# Mutating a nanobody against an AMIN-like domain protein

The target is an AMIN-like domain-containing (lipo)protein from Arsenicicoccus, possibly just one domain of it.

Target sequence: MSALTRRLAAATTALAAVGAVSVTTLPAADAATSCRVRWGSQNKAINLSSPVTGTPVADLRTGHHACYDRVVFELKGRTGATVAGYVGTARSPQVIAVGSRTNLVPMGVKPGQALPTRFSTVRGVVYAGKVDGLDAVGIVTRARLPYRVFVVKGPGANNRVVVDVAHRW

The starting binder is a 118-residue nanobody: QVQLVESGGGLVRPGGSLRLSCAASGSPYILSRMGWYRQAPGKQRELVARILFGILTTYADSVKGRFTISRDNAKNAVYLQMNSLKPEDTAVYYCNAGNFLSLPQDYWGQGTQVTVSS

The target's site combines strand residues, including V83, V95, A97 and A136, with loop residues such as N43, V87 and D132. Numbering is sequential along each chain, not by an antibody scheme.

Nothing here is measured in a lab: every structure and every outcome is computed. Mutations are always in the binder, and each design is built on and compared with the working design, the best so far.

## L52K, I55A and F100Y

The L52K, I55A, F100Y form is predicted to grip the target far less tightly. No reliable bound structure emerges, so only the old contacts can guide us. In CDR2, L52 grazes the target's D132 and L134, and I55 rests on its N43, K44, A45 and L48. In CDR3, F100 covers the target's G99, V131, L134 and A136. Shrinking I55 and adding polar groups beside greasy residues could each be costly.

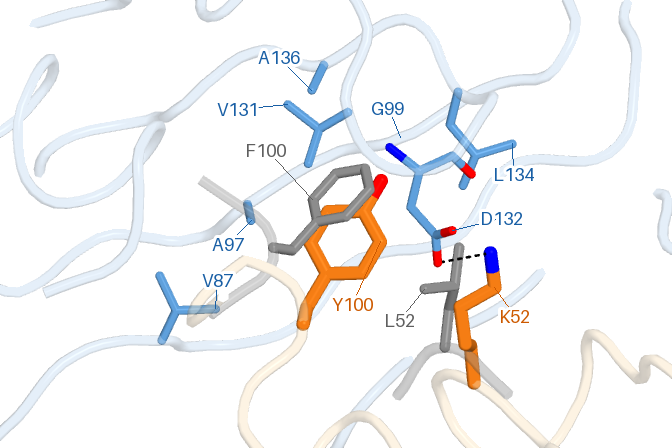
F100Y and L52K near the target's V131, D132 and L134, with old side chains gray, new ones orange and target residues blue. In every panel, a dashed line is a polar contact in that particular model; the description keeps to bonds found in a majority of the models.

## R50M, L52F, N99D and L101R

Relative to the working design, the combination of R50M, L52F, N99D and L101R probably binds far worse. Its placement is too uncertain to read. Methionine cannot keep R50's salt bridge to the target's D132, and arginine puts a charge where L101 meets the target's nonpolar A97 and A136. L52 and N99 have little or no contact to lose.

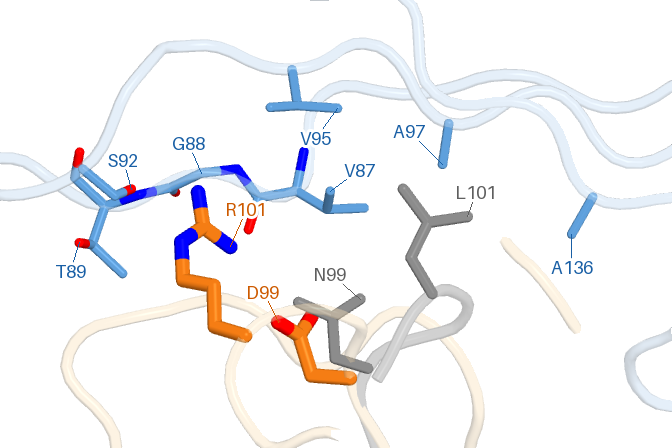
L101R and N99D laid onto the earlier pose, near the target's V87, V95, A97 and A136.

## P28G, R50F and N99R

Judged against the working design, P28G, R50F and N99R confer greatly diminished predicted binding. The binder shifts position. F50 still touches the target's D132 but forms no salt bridge, G28 loses proline's faint contact with the target's T89, and R99 only brushes its V87. Glycine may also loosen CDR1, so the salt bridge is just one suspect.

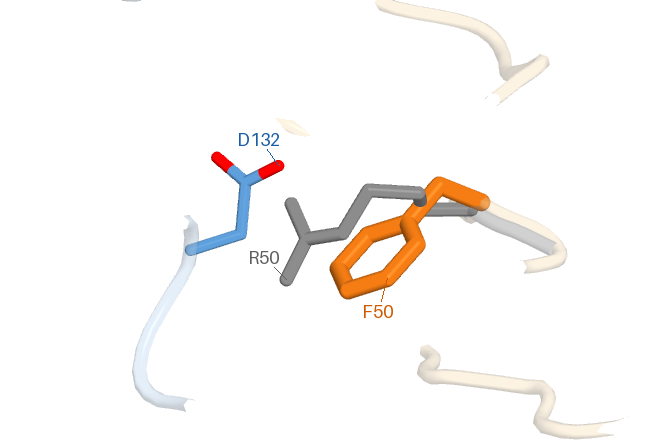
R50F beside the target's D132, with the old binder laid onto the new pose.

## P28L, F53M, L56F and L101G

The P28L, F53M, L56F, L101G mutant is classed as strongly affinity-reducing in the prediction. It has no dependable pose. P28 is peripheral, but F53 spreads over the target's N43, V83, A84, G85, V87 and A97, and L56 fits against its L48, V83 and L134. A ring at 56 may crowd that spot, while glycine strips away the side chain facing the target's A97 and A136.

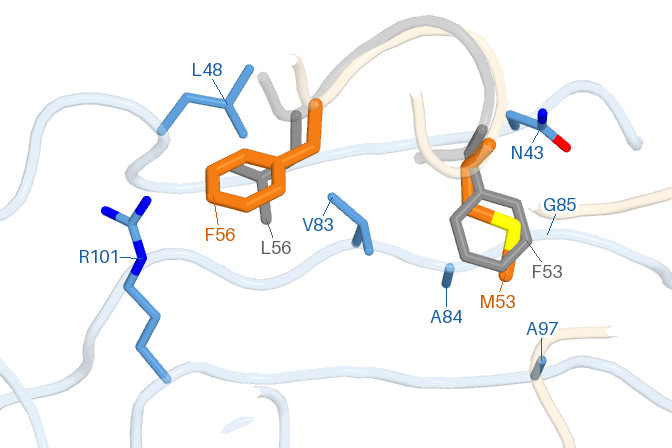
F53M and L56F among the target's N43, L48, V83 and A97.

## Y29R, I30Y, S32T and L56W

With Y29R, I30Y, S32T and L56W, the binder is expected to hold the target much more weakly. The complex is again uncertain. In CDR1, Y29 lies against the target's T89, while I30 and S32 skim its G88 and V87. Tryptophan may be too bulky for L56's place, though the CDR1 changes could contribute.

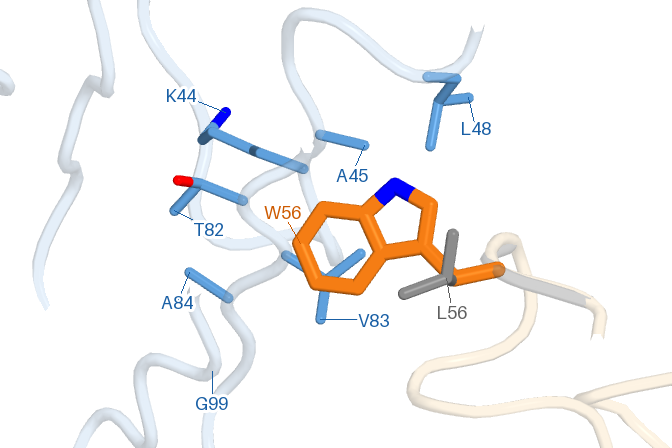
L56W laid onto the earlier pose, near the target's A45, L48 and V83.

## I30H, R50H and L56M

Compared with the working design, the I30H, R50H, L56M variant probably binds about the same. H30 makes no lasting contact, and H50 touches the target's D132 without a salt bridge. Flexible M56 keeps leucine's partners and also reaches the target's A81, T82 and R101, while the binder's L52 and I55 gain the target's V83. The salt bridge thus seems dispensable here, perhaps because added packing offsets it. The working design stays unchanged.

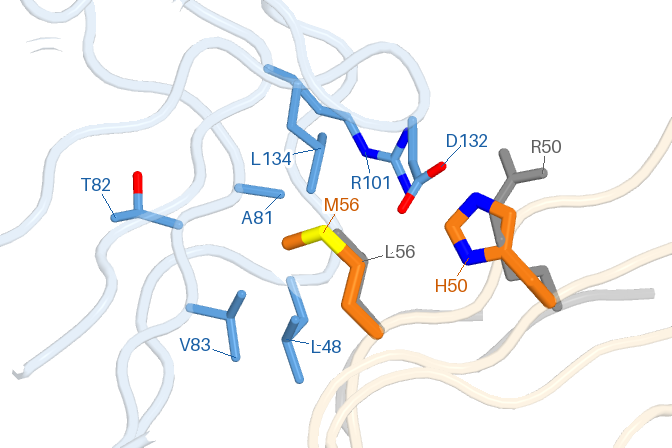
L56M and R50H with the target's L48, V83, R101, D132 and L134.

## I55L and L103P

Together, I55L and L103P confer improved predicted binding. L55 keeps the target's N43, K44 and A45 and trades its L48 for V83. In CDR3, P103 meets the target's G88, where leucine had no steady partner, and the binder's F100 gains the target's A97. Leucine's branching may fit better, or proline may steady the loop. Both mutations enter the working design.

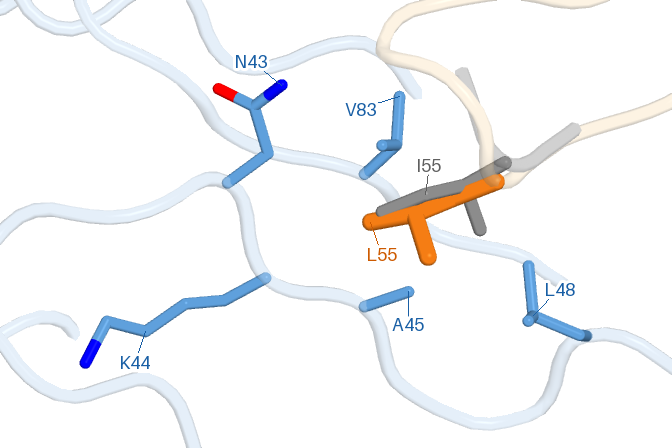
I55L beside the target's N43, K44, A45, L48 and V83.

## L52I, F53L, F100L and Q105I

The mutant carrying L52I, F53L, F100L and Q105I is predicted to be affinity-enhancing. Position 52 moves from the target's V83 to its L134. L53 gives up the target's V87 but keeps its N43, V83, A84 and G85, including a backbone hydrogen bond to N43. L100 narrows its footprint to the target's A97 and A136, and I105 makes no steady contact.

Elsewhere, the binder's R33 gains the target's V131 and L101 gains its V95 and G138, although R50 loses a hydrogen bond to the D132 backbone. Replacing rings with smaller side chains may let their neighbors settle closer. All four mutations are carried forward.

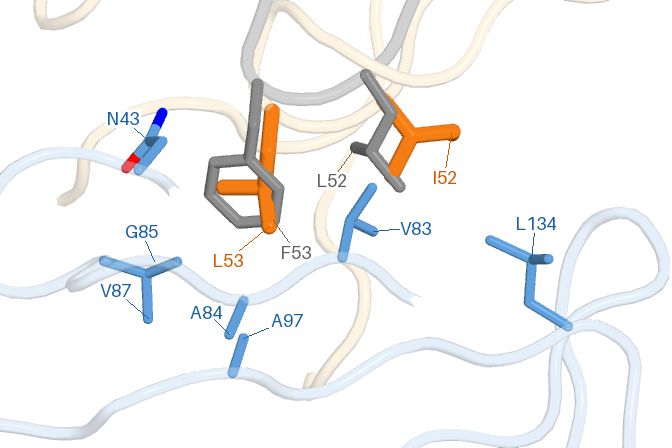
F53L and L52I with the target's N43, V83, A84, G85 and L134.

## Y29Q, L53R and L56Y

The Y29Q, L53R, L56Y form is predicted to have a far weaker grip. No trustworthy pose is found. Y29 only skims the target around T89, so the CDR2 changes are likelier causes. Arginine brings charge to the largely nonpolar surface under L53, and tyrosine is another ring where L56 meets the target's L48, V83, R101 and L134.

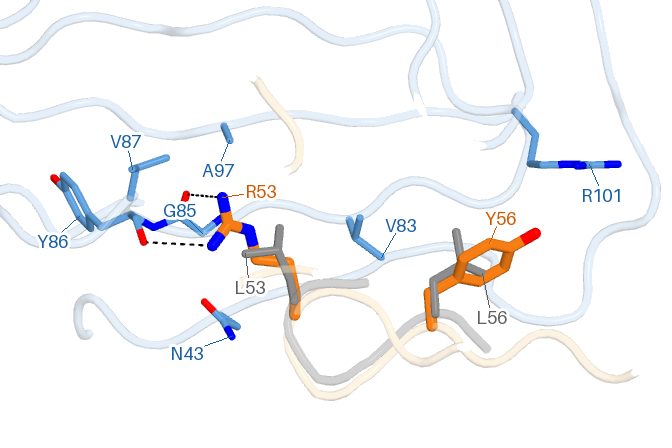
L53R and L56Y near the target's N43, V83, G85 and R101.

## Y29D, L55G, L56R and T57P

Next to the working design, the Y29D, L55G, L56R, T57P variant probably binds much worse. The binder moves, and D29 lands on the target's Q42. G55 leaves the target's N43, K44 and A45, while R56 exchanges leucine's packing for a backbone-to-backbone hydrogen bond with the target's D132. P57 loses threonine's backbone hydrogen bond to the target's R101, and L53 loses its bond to N43. The new contacts apparently cannot replace CDR2's hydrophobic fit.

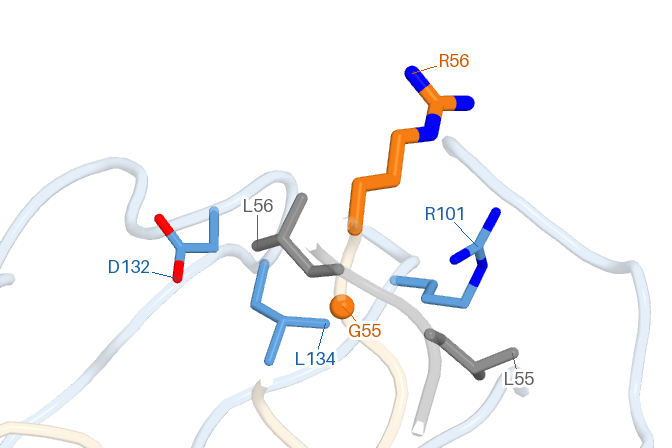
L55G and L56R near the target's R101, D132 and L134, with the old binder laid onto the new pose.

## P28R, I52Q, L55T and T57W

Set against the working design, P28R, I52Q, L55T and T57W bring a large drop in predicted binding. The binder's position cannot be pinned down. Polar side chains replace I52, which rests on the target's L134, and L55, which covers its N43 to A45. The other mutations may disturb backbone hydrogen bonds, from P28 to the target's T89 and from T57 to its R101.

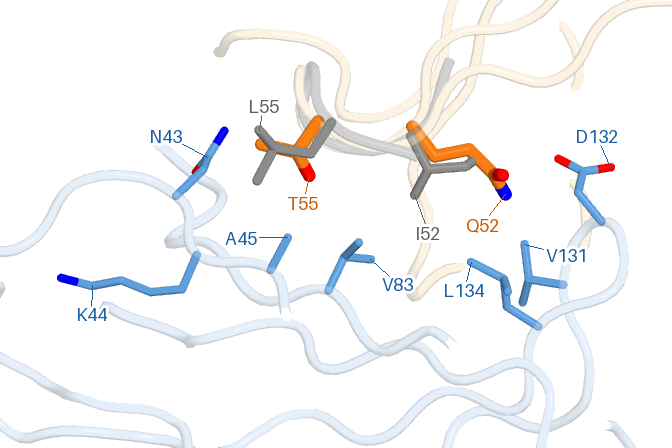
L55T and I52Q near the target's N43, K44, A45 and L134.

## Y29F, L31F, L55I and L100F

The Y29F, L31F, L55I, L100F mutant is computed to be affinity-reducing. F29 settles on the target's T89, and F31, like leucine, has no steady partner. The other two restore starting residues and widen their own reach: I55 adds the target's L48 and V83, and F100 adds its G99, V131 and L134. Yet the binder's R33, L56 and L101 lose the target's V131, L48 and V95, respectively. A residue's gains may come at its neighbors' expense.

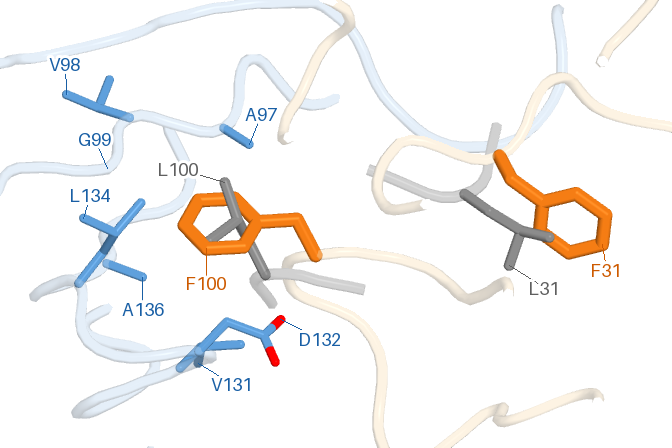
L100F and L31F, with the target's A97, G99, V131, L134 and A136.

## L31F, S32D and S102R

The L31F, S32D, S102R form is predicted to grip the target more tightly. D32 sits against the target's V87, which serine only grazed. Positions 31 and 102 have no steady target contact before or after. Aspartate is no obvious partner for valine, and the contacts do not really explain the gain. All three mutations join the working design.

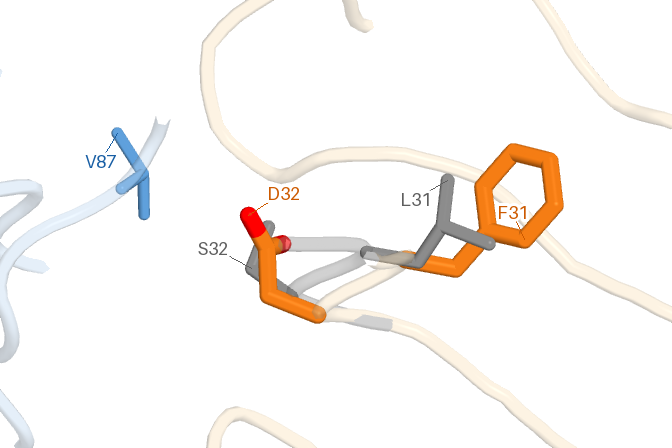
S32D and L31F, with the target's V87.

## D32G, I52L and L101Y

Relative to the working design, the D32G, I52L, L101Y variant probably binds far worse. G32 hardly reaches the target's V87, while L52 retains its L134. Y101 keeps the target's V95 and G138 but loses its A97, A128 and V137, suggesting that the ring fits poorly. The binder's Y29 and I30 gain contacts around the target's G88, but R33 and P103 lose packing, and T58 loses its hydrogen bond to the target's R101.

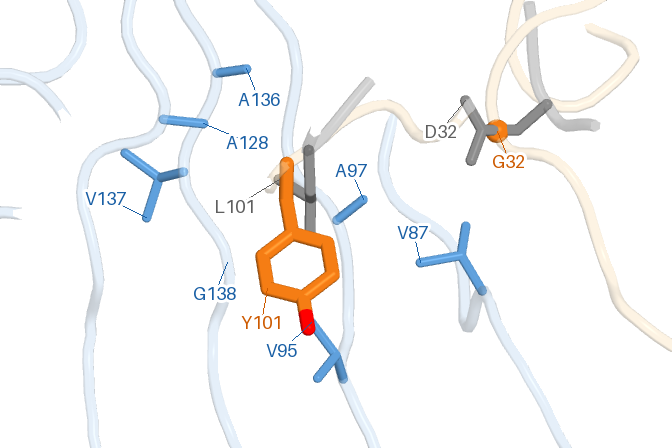
L101Y and D32G with the target's V87, V95, A97, A128 and G138.

## T58S and L101I

Judged against the working design, T58S and L101I confer diminished predicted binding. S58 preserves the hydrogen bond to the target's R101, which points toward the other mutation. I101 gains the target's A136 but loses its V95 and A128. The binder's P103 also loses the target's A128 and V131, despite small gains by L56 and L100. Isoleucine branches closer to the backbone and may not span this patch as leucine does.

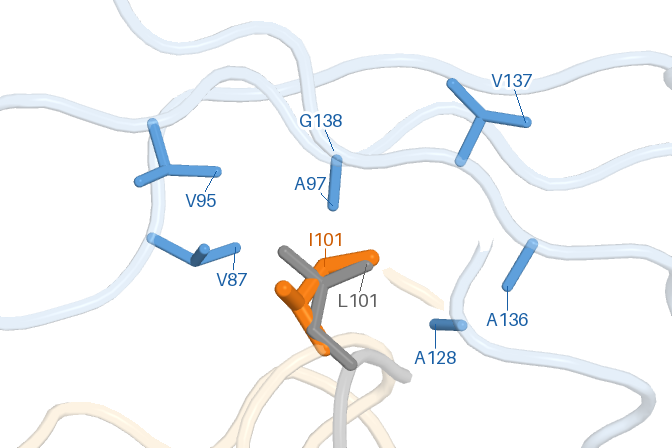
L101I among the target's V95, A97, A128, A136 and V137.

## L53D, L55S, L56V and L100N

The L53D, L55S, L56V, L100N mutant is predicted to be strongly affinity-reducing. No credible pose remains. Three interface leucines become polar or charged and another is shortened, probably weakening both CDR2's hold around the target's V83 and CDR3's on its A97 and A136.

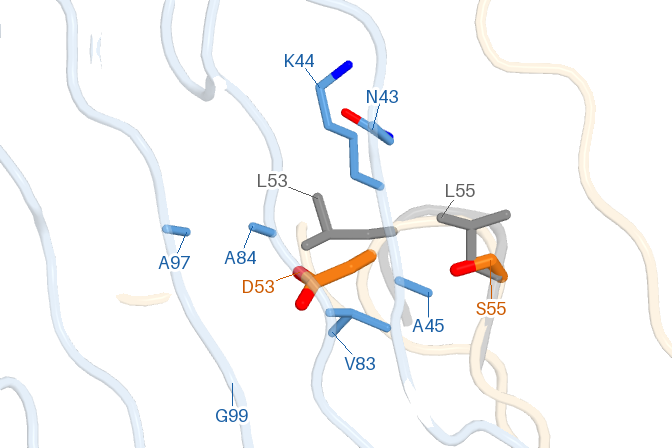
L53D and L55S laid onto the earlier pose, near the target's N43, K44, A45 and V83.

## What the predictions favor

The best design overall carries L31F, S32D, L52I, F53L, I55L, F100L, S102R, L103P and Q105I. It is predicted to bind far better than the start, with a confidently modelled interface.

Final sequence: QVQLVESGGGLVRPGGSLRLSCAASGSPYIFDRMGWYRQAPGKQRELVARIILGLLTTYADSVKGRFTISRDNAKNAVYLQMNSLKPEDTAVYYCNAGNLLRPPIDYWGQGTQVTVSS

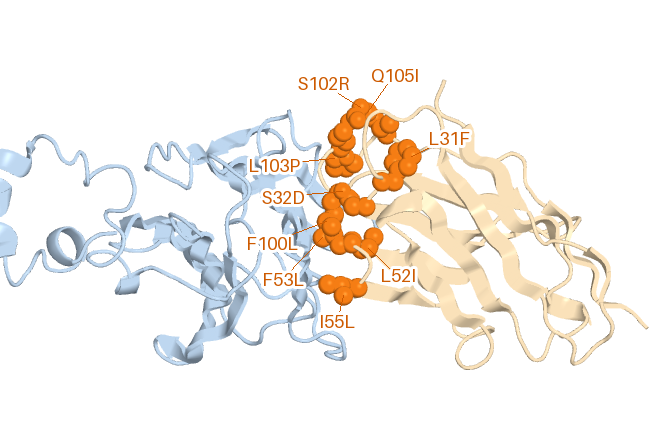
The final complex, with the target pale blue, the binder pale orange and side chains that differ from the start as orange spheres.

Because mutations always come in groups, individual preferences are inferences. The predictions favor medium-sized aliphatic side chains at the center. In CDR2, I52 meets the target's L134, while L53, L55 and L56 cover its N43 to A45, L48 and V83 to G85. Methionine appears tolerable at 56. In CDR3, L100 and L101 cover the target's strands around V95, A97 and A136 to G138, with P103 against its A128 and V131.

Polar residues complete the interface. The binder's R33 and R50 form salt bridges with the target's D132, though R50's may be replaceable. T58 hydrogen-bonds to the target's R101, and D32 lies against its V87.

The predictions argue against charged or small polar residues at 52, 53, 55 and 100, against trimming 55 to alanine or glycine, and against rings or arginine at 56. At 101 they favor leucine specifically, since every design replacing it fares worse, even with isoleucine.